Designing a minibinder for a DUF3718 domain-containing protein

The binder covers a mostly helical surface of a DUF3718 domain-containing protein from Alteromonadaceae, where hydrophobic side chains lie alongside polar and charged ones. The starting minibinder has 94 residues and meets this surface with two helices and the acidic loop between them. All structures and binding outcomes here are computed, not measured.

Target sequence: MKKSTLVFIGAVSAFTFAPASFADINDDLANICTIVKNDDKSELRKKLRDVQNNYRLRLGDYYTGISCGGNSLIRYAMENGSTETGTYMIKRMGVSELTAAEKDGMPLQDWAQNNGYIESEIGKELLARIN

Starting binder: SEEEEQQVQLLVVIFKKLIKRLVAKAQGEDDDDVDEDEEDFSAEELLETIKEVYEEIKKYSPDYDLYDILEEAIDRLSNNPGLVSYFEKHLLPQ

Predicted structure:
């Protein structure tokens, strides 16, 4: 089973177009940390829309695969005071995703409390979203 | 090669998330807070994307073992034979 080929279903007509492929996904996401750090909401919205259009992905589909200086995107926004991008990302994520333990085992709410960000505008948006 | 390893790791994260979303959608427990900017992809669109991600992982790591992920998804989808049939036809070896 592990070495079988998925060959007999994918053999249909192919176009010569060069659509975006998942081979490019890492490069397309490479500047997202900088966009968040700069608090550039319009550029973040465009980035997320382009990823959605090109890959059929929501932010929550790749969020846990992104690290910015050792932090998740929303923690990174909190650390940098990136209020516009931080609140925007919270609105683009599902409640189950926002309440889940992150890579270090700690949910965003607990981490924000422990690190002094729960009273920030981003922390307030998080609490309003998940409660 | 380190770039390729990071690429595969990201693709596996995406693969797992899309499968979880598909299972939730099939069980009637879809996302509850869709932003106006967020597209609500159909089950068929999710399956197509999952297939594309799967094929990309296999390009970089042909022997990467995705069987446990797929088998767990099939088990959770056992009451949806159409989706199980799709997984078996397109994503599992025959």
């Amino acid at each position: 089973m592990k070495k079988s080929t998925l060959v007999f279903i994918g053999a249909v007509s192919a176009f010569t177009f060069a659509p975006a492929s998942f081979a490019d996904i890492n490069d397309d996401l490479a500047n997202i940390c900088t966009i968040v750090k700069n608090d550039d909401k319009s550029e973040l919205r465009k980035k997320l829309r382009d990823v959605q259009n090109n890959y059929r992905l929501r932010l929550g589909d790749y969020y846990t695969g992104i690290s910015c200086g050792g932090n998740s995107l929303i923690r990174y926004a909190m650390e940098n005071g990136s209020t516009e991008t931080g609140t925007y990302m919270i609105k683009r994520m599902g409640v189950s995703e926002l309440t889940a333990a992150e890579k270090d085992g700690m949910p965003l709410q607990d981490w924000a409390q422990n690190n002094g960000y729960i009273e920030s505008e981003i922390g307030k948006e998080l609490l309003a979203r998940i409660n | 090669s380190e770039e390729e390893e990071q690429q595969v790791q990201l693709l596996v994260v995406i693969f797992k998330k899309l499968i979880k979303r598909l299972v939730a959608k099939a069980q009637g427990e879809d996302d509850d807070d869709v932003d106006e900017d967020e597209e609500d992809f159909s089950a068929e669109e999710l399956l197509e994307t999952i297939k594309e991600v799967y094929e990309e992982i296999k390009k970089y790591s042909p022997d990467y073992d995705l069987y446990d992920i797929l088998e767990e998804a099939i088990d959770r989808l056992s009451n949806n034979p159409g989706l199980v049939s799709y997984f078996e036809k397109h994503l599992l070896p025959q």

Each round compares a variant with the parent, the best design so far. Mutations are always in the binder, and target residues are labelled as such.

1. Should D37V and E56M go into affinity maturation? Result: No; together they are predicted to undermine binding. In the loop, D37 forms salt bridges with target R45 and R49 and hydrogen bonds with target Q52 and Y88, whereas valine holds no lasting contact. In helix 2, M56 still rests on target F22 and A23 but lacks glutamate's hydrogen bond to the A23 backbone. The binder shifts, and either polar loss could contribute.

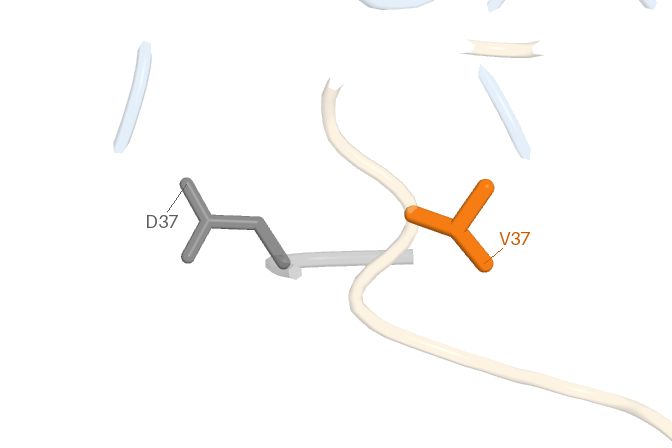
D37V, with the parent overlaid on the new pose and no target residue near enough to draw; close-ups show old side chains in gray, new ones in orange and target residues in blue. Only one of the repeated predictions is pictured each time, with dashes for its possible hydrogen bonds; the text follows the consensus of the predictions, so the two can differ.

2. Do E48D and V53T favour binding or disfavour it? Result: They disfavour it, the prediction says. Both lie in helix 2. Position 48 only grazes target R56 with either acid. V53 packs against target F22, while the more polar threonine hardly reaches it, so weaker hydrophobic packing is the likelier cause.

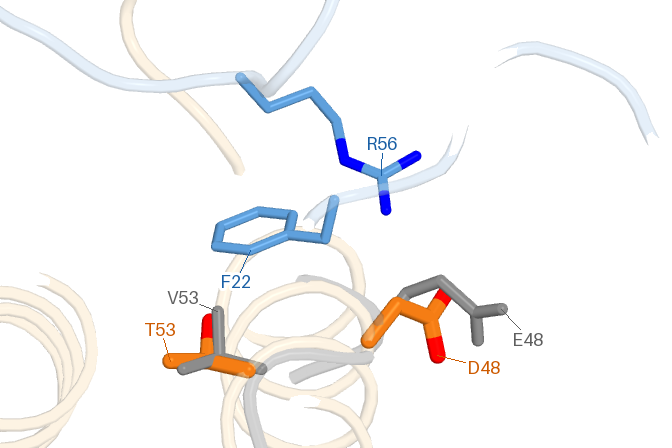
E48D and V53T beside target F22 and R56.

3. Does the Q9E, K89E variant bind better or worse than the parent? Result: Neither; predicted binding is about the same. These positions, in helices 1 and 4, have no stable target contact before or after, which may explain why extra negative charge is tolerated.

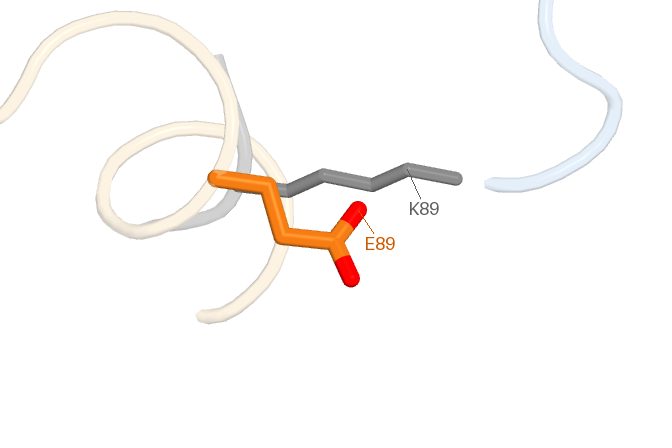
K89E, with the parent overlaid on the new pose and no target residue in drawing range.

4. Is the E38Q, N80F variant predicted to improve on the parent? Result: Yes, and it becomes the new parent. In the acidic loop, Q38 keeps glutamate's packing on target R58 and R92 but trades the R92 salt bridge for a hydrogen bond to that residue's backbone. A neutral amide may suit a loop already crowded with acids. Position 80, in another loop, stays off the target, though its contribution cannot be excluded.

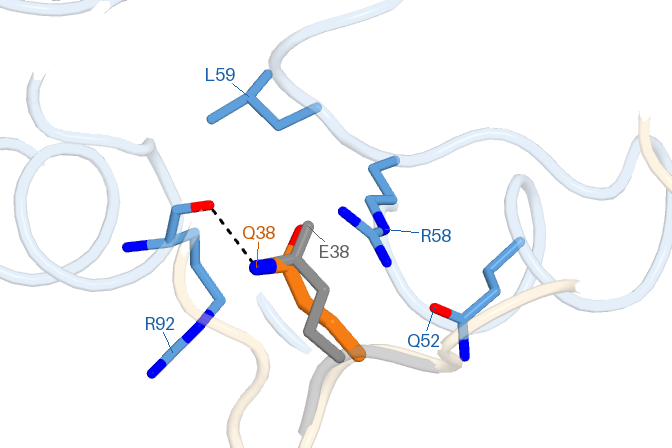
E38Q among target Q52, R58, L59 and R92.

5. Are Q7K and E39D expected to enhance or reduce affinity? Result: Neither, and the parent stays. In helix 1, K7 keeps glutamine's hydrogen bond to the target A23 backbone but loses those to target F22 and N26. In the loop, D39 preserves the backbone bonds to target Q52 and R58 and adds a bond to Q52. Gains may offset losses, which include D37's links to target R45 and Y88.

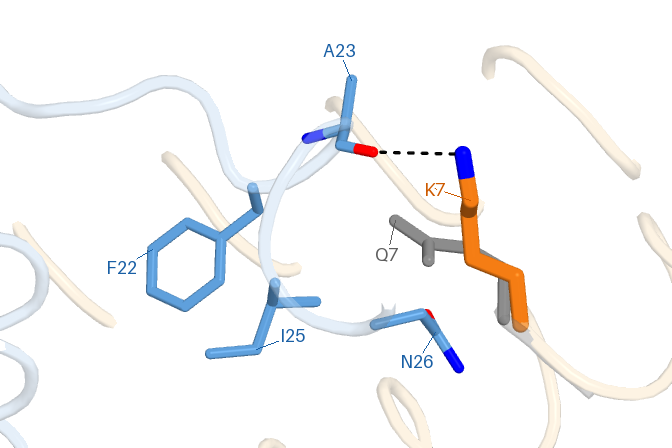
Q7K near target F22, A23, I25 and N26.

6. Should L18Y and V34T be taken forward? Result: No; they are predicted to undermine binding severely. In helix 1, L18 packs on target L57. The larger tyrosine also reaches target F22 and bonds to the target Y55 backbone, but the pose shifts and Q7 loses its hydrogen bonds. Loop position 34 gives up only a glancing contact with target R58. Extra bulk at 18 may be displacing the helix.

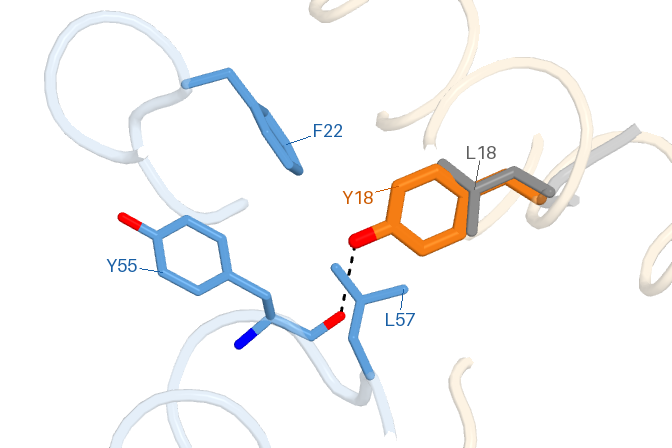
L18Y with target F22, Y55 and L57, the parent overlaid on the new pose.

7. Do R21H and T49V favour binding or disfavour it? Result: They disfavour it in the model. In helix 1, H21 hydrogen-bonds to target R58 but loses arginine's salt bridge with target D61. In helix 2, V49 still packs on target F22 but has no hydroxyl to bond to target R56. The binder's E39 and D40 also lose their polar links to R58, so several losses may add up.

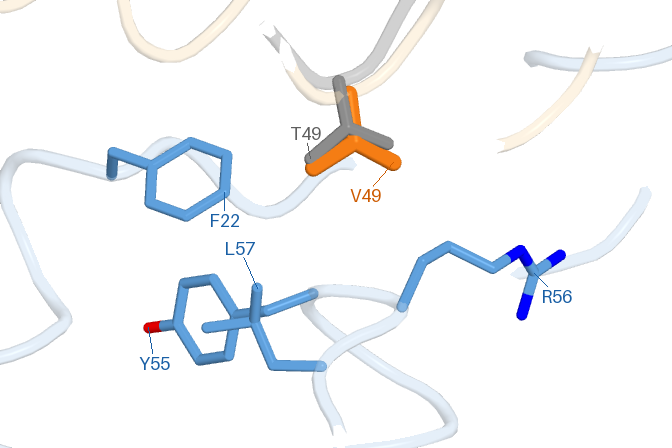
T49V beside target F22, Y55, R56 and L57.

8. Does the D32E, E48D variant bind better or worse than the parent? Result: Neither; the computed outcome is about level. Loop residue 32, previously without a stable contact, now approaches the like-charged target E97 at no evident cost. Position 48 still just brushes target R56. Tolerance of E48D here points to V53T as the problem in round 2.

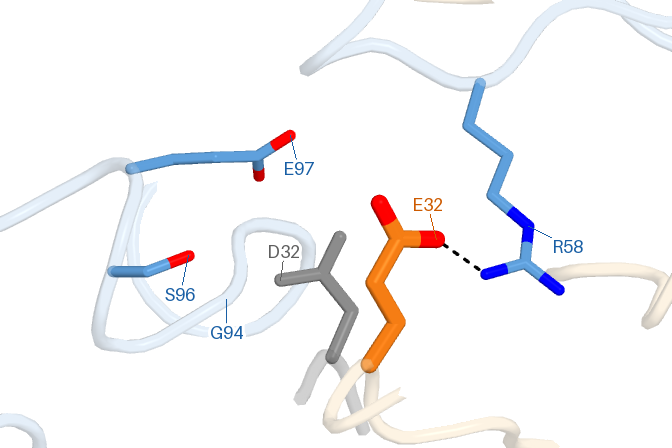
D32E near target R58, G94, S96 and E97.

9. Is the D37S, Q38E variant predicted to be an improvement? Result: No, a step backward. The short, neutral serine loses D37's salt bridges with target R45 and R92 and its hydrogen bond to target Y88. Restored E38 leaves target R58 and R92, and new loop contacts elsewhere apparently fail to compensate. As in round 1, the basic patch loses an acid, though neither round isolates that change.

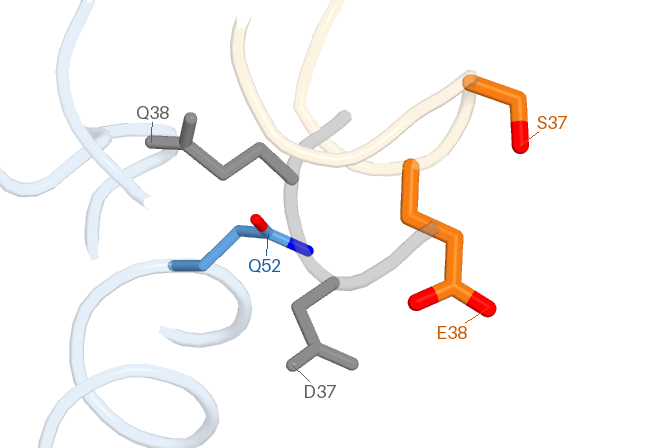
D37S and Q38E with target Q52, the parent overlaid on the new pose.

10. Are F41G and T49R expected to enhance or reduce affinity? Result: They are expected to reduce it sharply. Glycine removes the loop's aromatic packing on target Q52 and R56 and probably adds flexibility. R49 replaces threonine's hydrogen bond to R56 with packing between two positively charged side chains. Either could be costly, and Q7 and D37 lose polar contacts too.

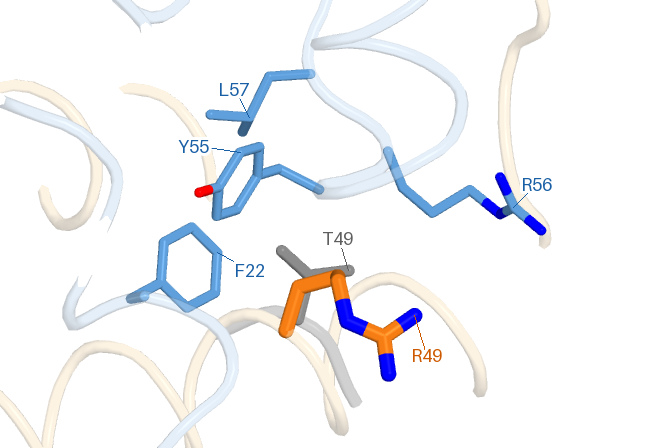
T49R against target F22, Y55, R56 and L57.

11. Should L11R and L18F go into affinity maturation? Result: No; predicted binding falls steeply. In the parent, these helix 1 leucines pack on target F22 and L57 respectively. The variant yields no reliable pose, so its contacts cannot be read. A charge against F22 and another bulky ring at 18 are both plausible causes.

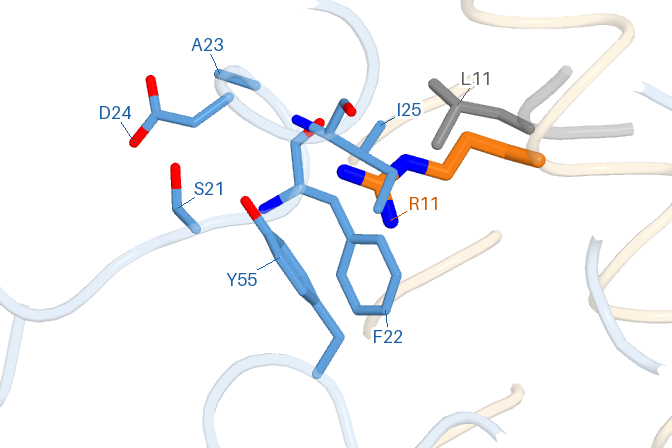
L11R on the parent's pose, near target S21, F22, A23, D24, I25 and Y55.

12. Do L10A and D40V favour binding or disfavour it? Result: They strongly disfavour it, by prediction. In helix 1, L10 packs on target I25, N26 and G65, while the small alanine scarcely meets N26. In the loop, V40 cannot keep aspartate's salt bridge with target R58, and E39's backbone bond to R58 also goes. Both the hydrophobic and the polar loss may matter.

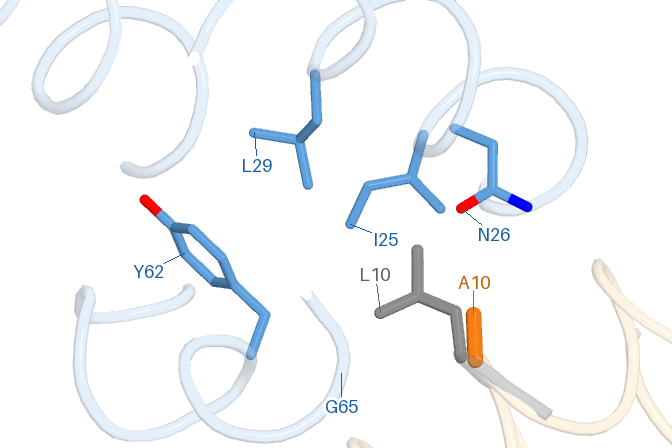
L10A amid target I25, N26, L29, Y62 and G65.

13. Does the K17R, E48M variant bind better or worse than the parent? Result: Neither; modelled binding is much the same. In helix 1, R17 keeps lysine's packing on target D61, adding a salt bridge with target E97 and a bond to the target G60 backbone. M48 now packs on target R56. These added contacts do not explain the flat outcome.

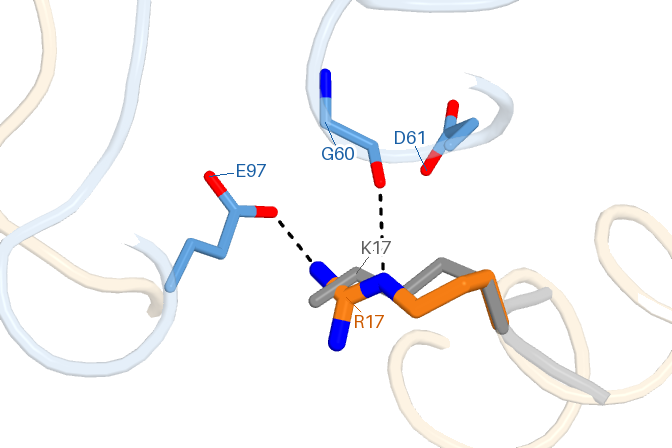
K17R with target G60, D61 and E97.

14. Is the Q6H, D31K variant predicted to be an improvement? Result: No, roughly equal. Position 6 in helix 1 only skims target N26 with either residue. Loop position 31 has no lasting contact in parent or variant, which may be why it accepts a charge reversal.

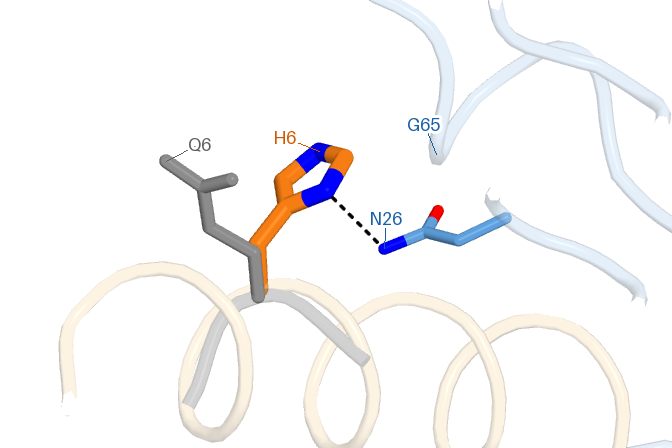
Q6H near target N26 and G65.

15. Are D40E and T49R expected to enhance or reduce affinity? Result: A large reduction is expected. E40 keeps the charge but loses the salt bridge with target R58, suggesting that length matters. R49 gains bonds to the target N54 and Y55 backbone but loses threonine's bond to target R56. T49R has now appeared in two steep declines, although each time with another suspect mutation.

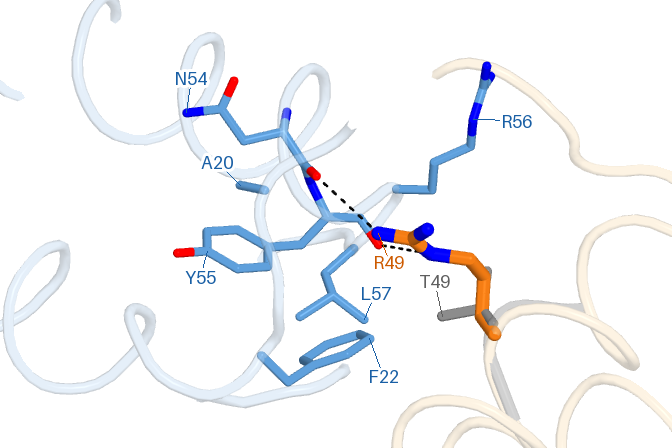
T49R among target A20, F22, N54, Y55, R56 and L57.

16. Should K17N and L70I be taken forward? Result: Yes; they are predicted to boost binding, and the variant becomes the parent. Lysine merely packs on target D61, whereas N17 also hydrogen-bonds to the D61 backbone and to target T64. A short amide may fit here better than lysine or arginine. Elsewhere, L18 gains packing on D61, and D32 a salt bridge with target R58. Position 70 in helix 3 stays off the target but could help indirectly.

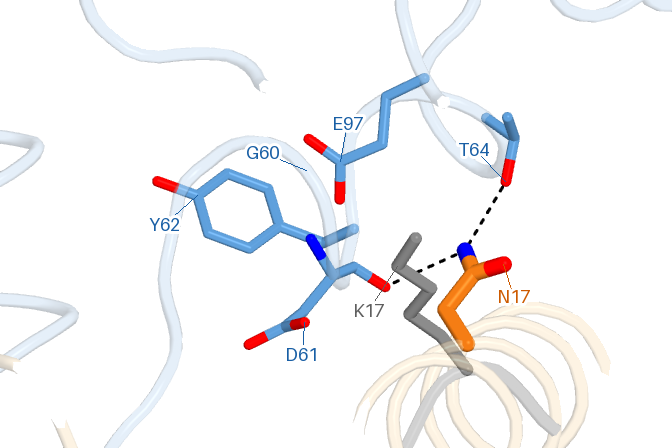
K17N with target G60, D61, Y62, T64 and E97.

17. Do R21L and E52Q favour binding or disfavour it? Result: They heavily disfavour it in the prediction. L21 still packs on target R58 but cannot form the salt bridge with target D61. The binder's D32, E39 and D40 all lose polar links to R58. In helix 2, Q52 packs on target F22 as glutamate does. Taken with round 7, this suggests R21 helps organise the site despite lying near a like charge.

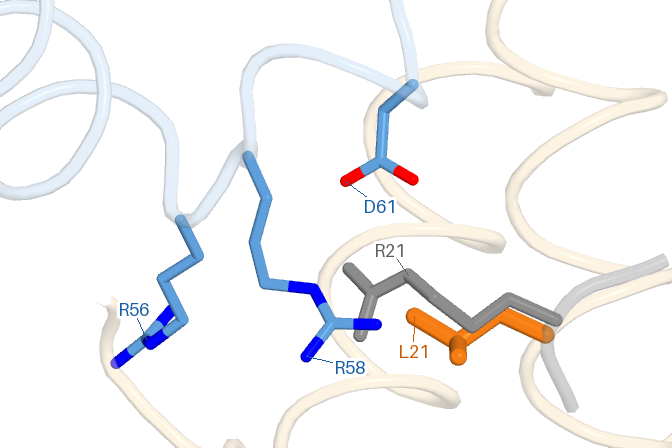
R21L beside target R56, R58 and D61.

The best design overall is the round 16 variant, carrying K17N, E38Q, L70I and N80F. It is predicted to bind far better than the start, and its modelled interface is confident.

Final binder: SEEEEQQVQLLVVIFKNLIKRLVAKAQGEDDDDVDEDQEDFSAEELLETIKEVYEEIKKYSPDYDLYDIIEEAIDRLSNFPGLVSYFEKHLLPQ

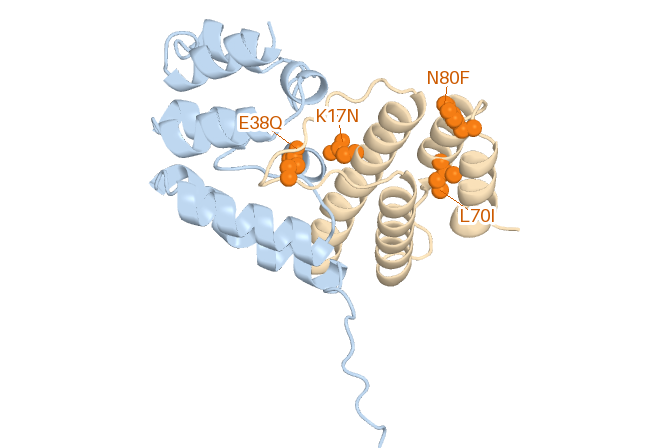
The final complex, with the target in pale blue, the binder in pale orange and side chains that differ from the start as orange spheres.

What does this target want from a binder? Since the mutations come in pairs, preferences at single positions remain inferences. The predictions favour medium-sized hydrophobic side chains at binder positions 10, 11, 18 and 53, covering target F22, I25 and L57. They favour N17 and R21 against target D61, and T49 and F41 beside target R56. In the loop they favour aspartate at 37 for target R45 and R92, aspartate at 40 for target R58, and glutamine at 38.

Binder positions 6, 9, 48 and 89 appear tolerant. The predictions argue against rings at 18, arginine at 11 or 49, trimming the side chains at 10 or 41, and disturbing the polar network around target R58.